Client: What is the target, and how does the starting design sit on it?

Consultant: The target is UPF0102 protein A2Y10_06775 from Planctomycetota, possibly just one domain of it, and the design is a 93-residue minibinder.

Target: MSDAHLLGQWGQKQCEKFYKVKGFKTLTRNFACRTGEIDLIMGKSDGTIVFVEVKTRKSEKFAQAESAISYSKKLRMTKAARLFVNKYKLENNPLRFDVVIVIPNEKGKAEIRHYENAFVPL

Starting binder: MPDDFDDYTPEQRELAAEFLVSYLAREYGREASREEIEPAVRATMERIASGEEDYSDVDAIFFALAGELGLSVSMREFFAFAYASDAYLASRQ

In silico complex, binder last:
């Protein structure tokens, strides 16, 4: 397994922990369909569903520039989210799309940049 | 219990599988029979063991199984499972 793959897996787990502290639980990792994918899907007991794009970056310098999501990526995430909502009967649940950037520090801990409601579904 | 299902021992995975079967049969037995539930749980555990699927914890496995079995599970019900599974697995340590 490559170093980049291991870093990405670590970042995704740090992102899960970040949401769990806020009262969320992971519903699905790496949800994929033919036309799109979502890195993490988190749920909260009040019914809130969050579709998360996770980015792991080695420095803060690039984190803010990385918060932007391309139109193509927004479309792919939107398509995947619609399939997920249909599959699990979540049409009446509050939904949002977040971007989370995870930055490792020297002690192996995660610095989190959380961009809540980073975009609306297309 | 470990935070991530990947870190479960084979014994812990077996306990989780047993709990998934009995919980689904007890709480959703009107919608899915045990004869449907047991093979679904077993197949899921095999896909995890082979590396085909990756789940955060037993709660995420429950959510995925509910979808496979055609069950509608609210977020309240999902969190009720999470509480019940934590209690069960803690009692078996």
């Amino acid at each position: 397994m490559s170093d980049a793959h291991l870093l990405g897996q670590w970042g995704q787990k740090q992102c899960e922990k970040f949401y769990k502290v806020k009262g969320f639980k992971t519903l699905t990792r790496n949800f994929a369909c033919r036309t799109g994918e979502i890195d993490l899907i988190m749920g909260k007991s009040d019914g809130t569903i969050v579709f998360v794009e996770v980015k792991t970056r080695k420095s803060e310098k690039f984190a803010q520039a990385e918060s932007a999501i391309s139109y193509s990526k927004k479309l792919r995430m939107t398509k995947a989210a619609r399939l997920f909502v249909n599959k699990y009967k979540l049409e009446n649940n509050p939904l949002r799309f977040d971007v989370v950037i995870v930055i490792p520090n020297e002690k192996g801990k995660a610095e989190i940049r959380h961009y809540e409601n980073a975009f609306v579904p297309l | 219990m470990p935070d991530d299902f990947d870190d479960y021992t084979p014994e812990q995975r077996e306990l989780a599988a047993e709990f998934l079967v009995s919980y689904l049969a007890r709480e959703y037995g009107r919608e899915a029979s045990r004869e449907e539930i047991e093979p679904a749980v077993r197949a899921t555990m095999e896909r995890i063991a082979s590396g085909e699927e990756d789940y955060s914890d037993v709660d995420a496995i429950f959510f995925a199984l509910a979808g496979e079995l055609g069950l509608s599970v609210s977020m309240r019900e999902f969190f009720a499972f999470a509480y019940a599974s934590d209690a069960y697995l803690a009692s078996r340590q």

Every structure and outcome here is computed, not measured. The binder's helix 4 lays M75, F78, F79 and A82 across a largely strand-built surface around the target's K25, L27 and G43. From helix 3, the binder's F63 meets the target's L27, F84 and Y88. Around them, the binder's D4 and D54 pair with the target's R29, D57 with K20, and D59 with K25.

Client: Would the F79→M mutant bind better or worse than the starting design?

Consultant: Far worse, by prediction. The binder's F79 rests on the target's K25, G43, K44 and S45, and with methionine no reliable pose emerges. A flexible chain probably cannot replace that flat ring.

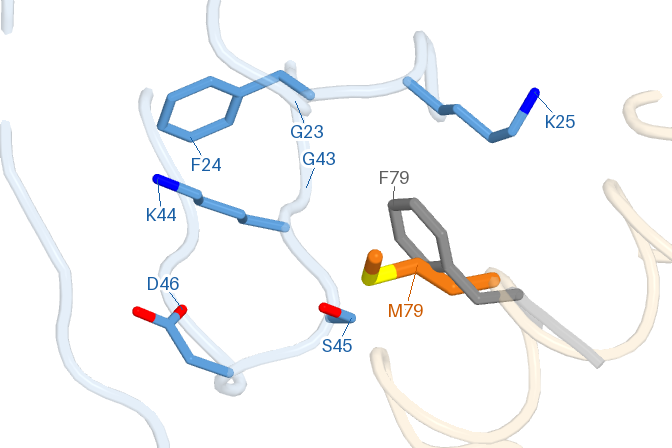
F79→M overlaid on the earlier pose near target K25 and G43, with the old side chain gray, the new one orange and target residues blue. Only one of the repeated predictions is pictured each time, with dashes for its possible hydrogen bonds; some don't hold up in repeat predictions, and the text doesn't count them.

Client: Suppose D4→M were introduced. What would happen to binding?

Consultant: It would probably weaken sharply. This binder loop residue trades a salt bridge with the target's R29 for packing against K13, apparently a poor exchange for the charge pair.

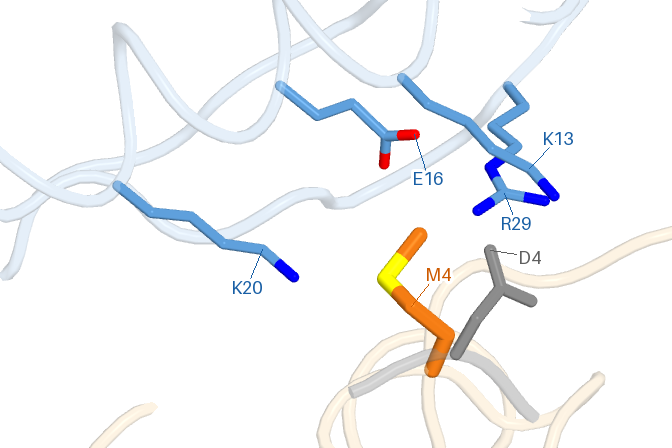
D4→M with target K13, E16, K20 and R29.

Client: How would you describe the impact of D57→K?

Consultant: Strongly negative, most likely. The binder's loop aspartate pairs with the target's K20, and the mutant has no dependable placement. Lysine would plausibly turn that attraction into repulsion.

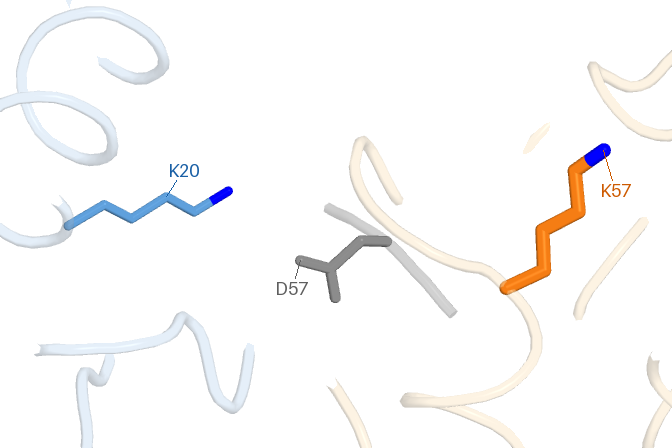
D57→K overlaid on the earlier pose near target K20.

Client: Would F63→M bind better or worse?

Consultant: Much worse, the prediction says. The binder's F63 nestles against the target's L27, F84 and Y88, while methionine leaves the docking uncertain. Being hydrophobic seems insufficient beside those aromatic rings.

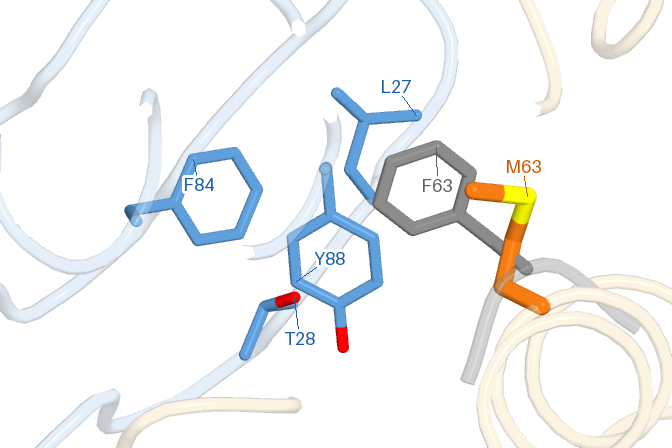
F63→M overlaid on the earlier pose near target L27, F84 and Y88.

Client: What would happen with A82→W?

Consultant: Binding would probably fall steeply. The binder's small A82 lies against the target's K25, and tryptophan yields no convincing complex. There may be no room for so large a ring.

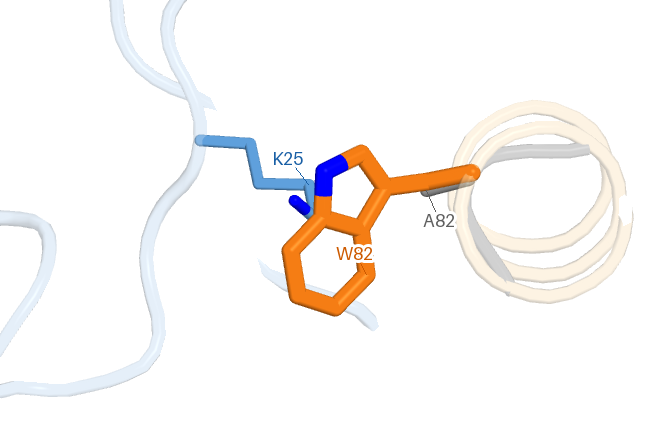
A82→W overlaid on the earlier pose near target K25.

Client: What is the impact of F79→Y?

Consultant: Very negative, most likely. Tyrosine keeps the ring that covers the target's G43 to S45, yet its placement is unresolved. The added hydroxyl may be hard to accommodate.

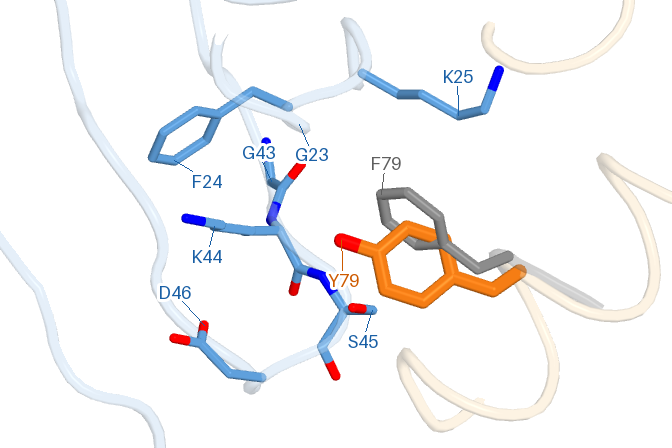
F79→Y overlaid on the earlier pose near target G23, K25 and G43.

Client: Is F79→E better or worse?

Consultant: Far worse in the prediction, with no trustworthy pose. Although the target's K25 and K44 are positive, this binder position seems to need a ring against them more than an opposite charge.

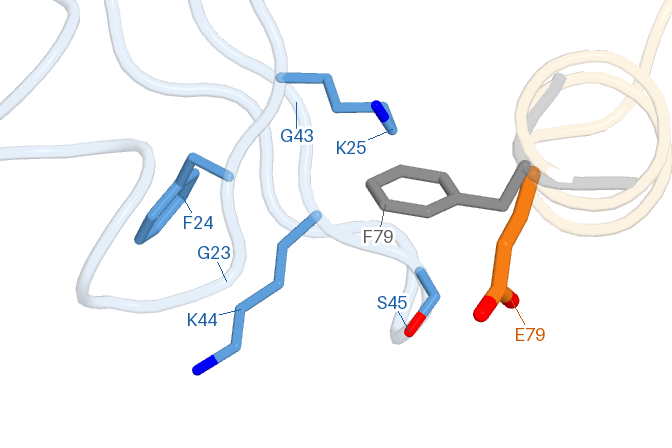
F79→E overlaid on the earlier pose near target K25 and K44.

Client: Suppose the binder carried F79→L.

Consultant: Binding would probably weaken greatly, and the pose is uncertain. Leucine is nonpolar but branched, so it presumably cannot lie over the target's G43 as phenylalanine does.

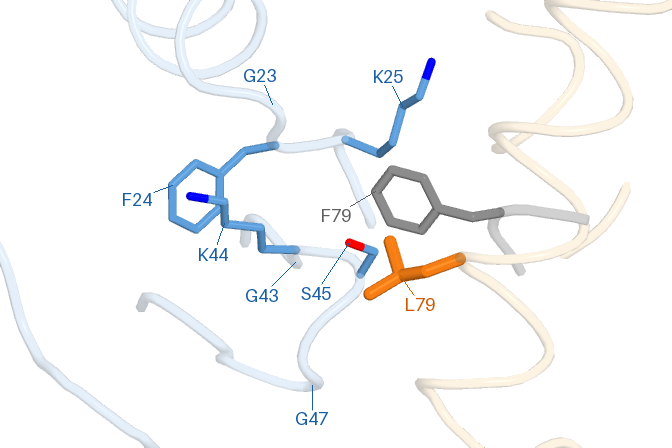
F79→L with target K25, G43, K44 and S45.

Client: How would you describe the effect of F63→V?

Consultant: Heavily negative, most likely, with no settled binding mode. Valine is probably too short to span the target's L27, F84 and Y88 from helix 3.

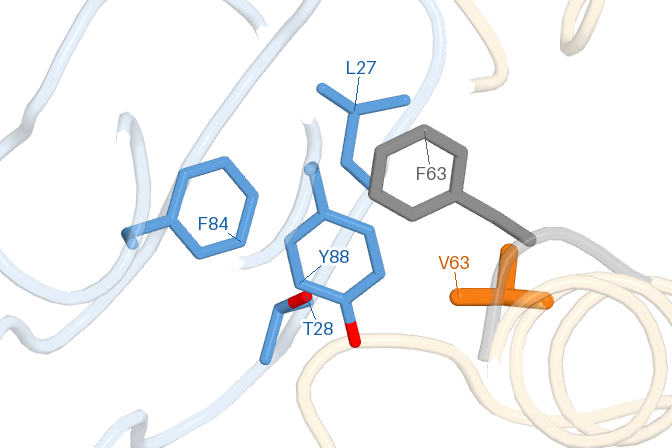
F63→V overlaid on the earlier pose near target L27, F84 and Y88.

Client: Would M75→G bind better or worse?

Consultant: Much worse, as modelled. The binder's M75 reaches among the target's L27, G43, G47 and I49, and glycine gives no credible pose. Removing the side chain would empty that space and may loosen helix 4.

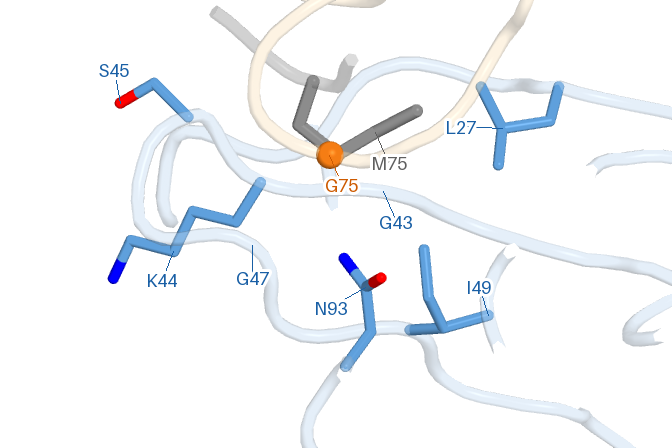
M75→G overlaid on the earlier pose near target L27, G47 and I49.

Client: What would F63→H do to binding?

Consultant: Probably weaken it severely, leaving the complex ill defined. Histidine offers the target's L27, F84 and Y88 a smaller, more polar ring. Alongside methionine and valine, this suggests that both ring shape and nonpolar character matter.

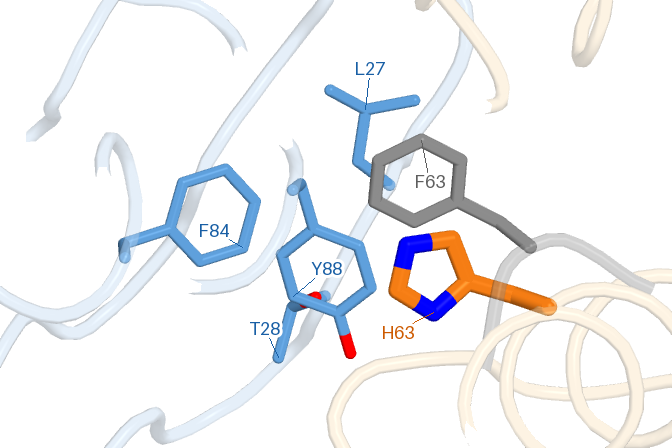
F63→H overlaid on the earlier pose near target L27, F84 and Y88.

Client: What is the impact of A60→S?

Consultant: Positive, most likely. Alanine and serine alike only graze the target's T26 and L27 from the binder's helix 3, so the contacts don't explain the gain. This mutant becomes the current lead, and the substitution is carried forward.

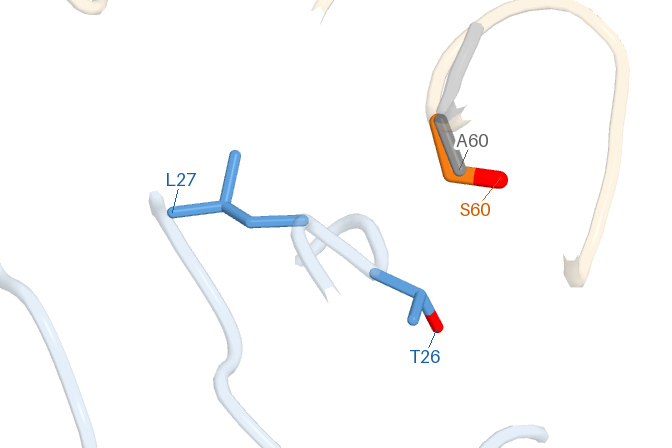
A60→S with target T26 and L27.

Client: Would F79→Q bind better or worse than the current lead?

Consultant: Far worse, by prediction, and it cannot be placed reliably. Glutamine avoids glutamate's charge but presumably still lacks a broad nonpolar face for the target's K25 and G43 to S45.

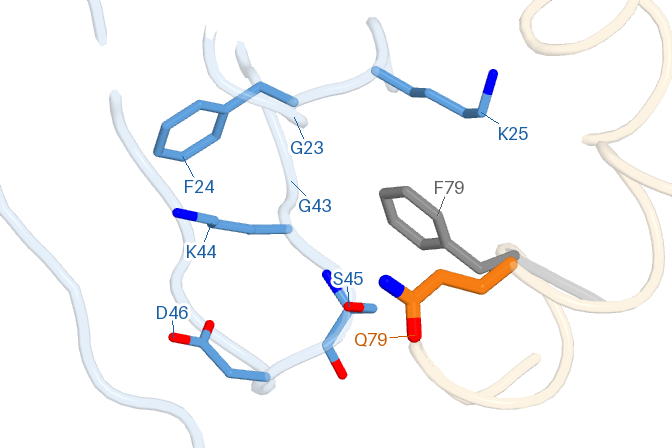
F79→Q overlaid on the earlier pose near target K25, G43 and S45.

Client: Suppose M75→F were introduced.

Consultant: Binding would probably drop a long way, with no clear pose. A rigid ring may not fit where the binder's methionine bends between the target's L27 and I49. Taken with glycine, that points to a narrow size preference.

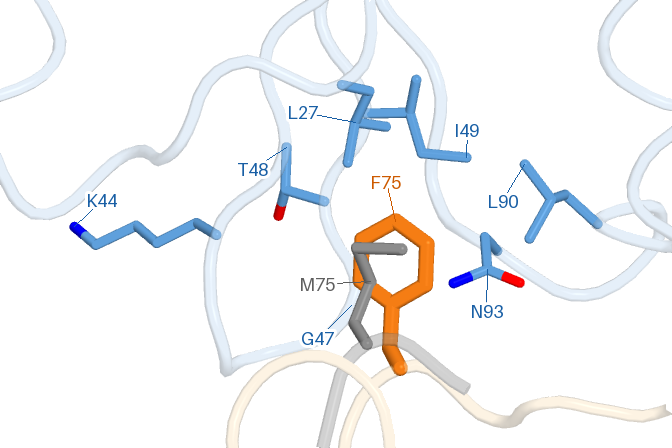
M75→F with target L27, G47 and I49.

Client: What about F79→M, now on the current lead?

Consultant: Strongly negative, most likely. The docking is again uncertain, so the binder's S60 does not appear to compensate for losing the ring over the target's G43.

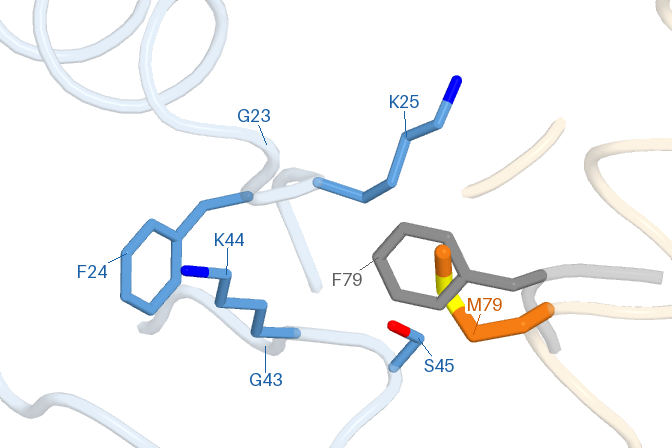
F79→M with target K25, G43, K44 and S45.

Client: And is F79→Y better or worse on the current lead?

Consultant: Much worse in the prediction, though here there is a pose to read. The binder's tyrosine still packs against the target's K25, K44 and S45, and hydrogen-bonds to the backbone of G23, K25 and G43. Those bonds may not repay the cost of taking the hydroxyl out of water and losing phenylalanine's fit on G43.

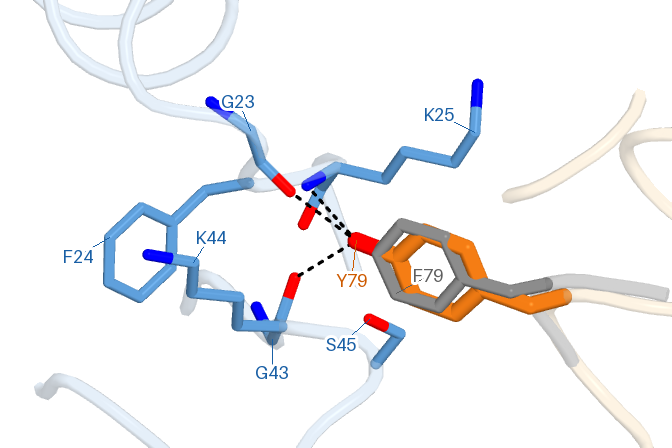
F79→Y with target G23, K25, G43, K44 and S45.

Client: What would happen with F78→Q?

Consultant: Binding would probably weaken greatly. The binder's F78 covers the target's L27 and K25, and glutamine gives no firm pose. An amide is likely a poor partner for leucine and the hydrocarbon stem of lysine.

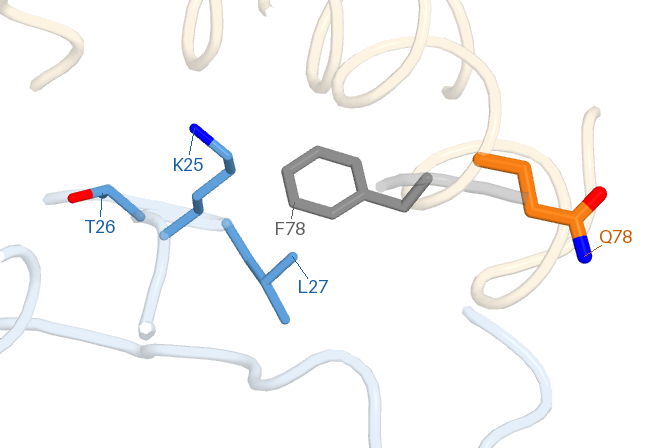
F78→Q overlaid on the earlier pose near target K25 and L27.

Client: How would you describe the impact of S56→A?

Consultant: Positive, most likely. This binder loop residue gives up hydrogen bonds to the target's E16 and K20 but stays against T26, while the binder's M75 gains contact with the target's S45. Perhaps those bonds were worth little in competition with water, and the binder settles better without them. This mutant becomes the current lead.

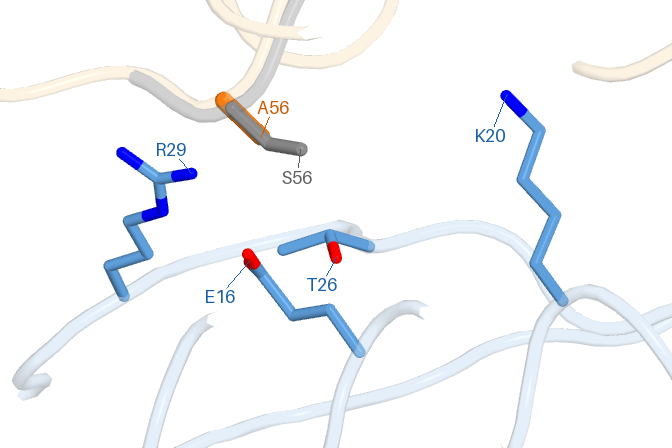
S56→A with target E16, K20, T26 and R29.

Client: Which design is best overall?

Consultant: The one combining A60→S and S56→A, which has a confidently modelled interface and is predicted to bind far better than the start.

Final binder: MPDDFDDYTPEQRELAAEFLVSYLAREYGREASREEIEPAVRATMERIASGEEDYADVDSIFFALAGELGLSVSMREFFAFAYASDAYLASRQ

Its nonpolar core is retained, while some charge pairs shift. The binder's D57 now pairs with the target's K25 instead of K20, and D4 bridges both K13 and R29, though it sits near the like-charged E16.

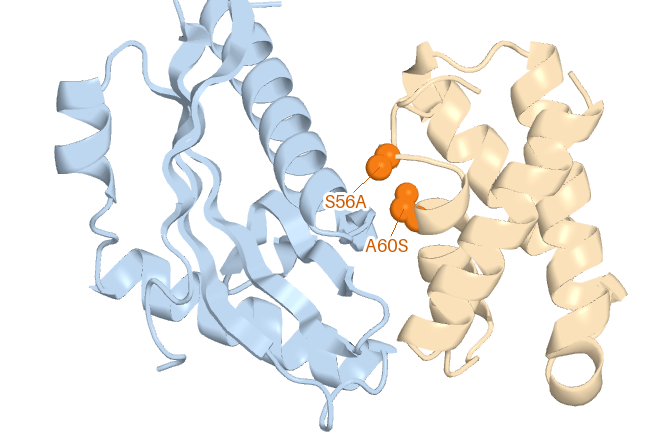
The final complex, with the target pale blue, the binder pale orange and side chains that differ from the start as orange spheres.

Client: So what does this target want from a binder?

Consultant: The predictions favor a closely fitted nonpolar core. That means phenylalanine at binder position 63 against the target's L27, F84 and Y88, at 78 over K25 and L27, and at 79 across K25 and G43 to S45. Position 75 suits a flexible methionine reaching L27 and I49, and 82 a small residue beside K25.

Around the core, they favor aspartates at binder positions 4 and 57 facing the target's positive residues. D54 and D59 also form salt bridges, but neither is tested by substitution. Alanine is preferred at 56 and serine at 60.

They argue against replacing the core rings, even with tyrosine at 79, and against glycine or phenylalanine at 75, tryptophan at 82, and removing or reversing those tested negative charges. Extra hydrogen bonds alone do not bring better predicted binding here.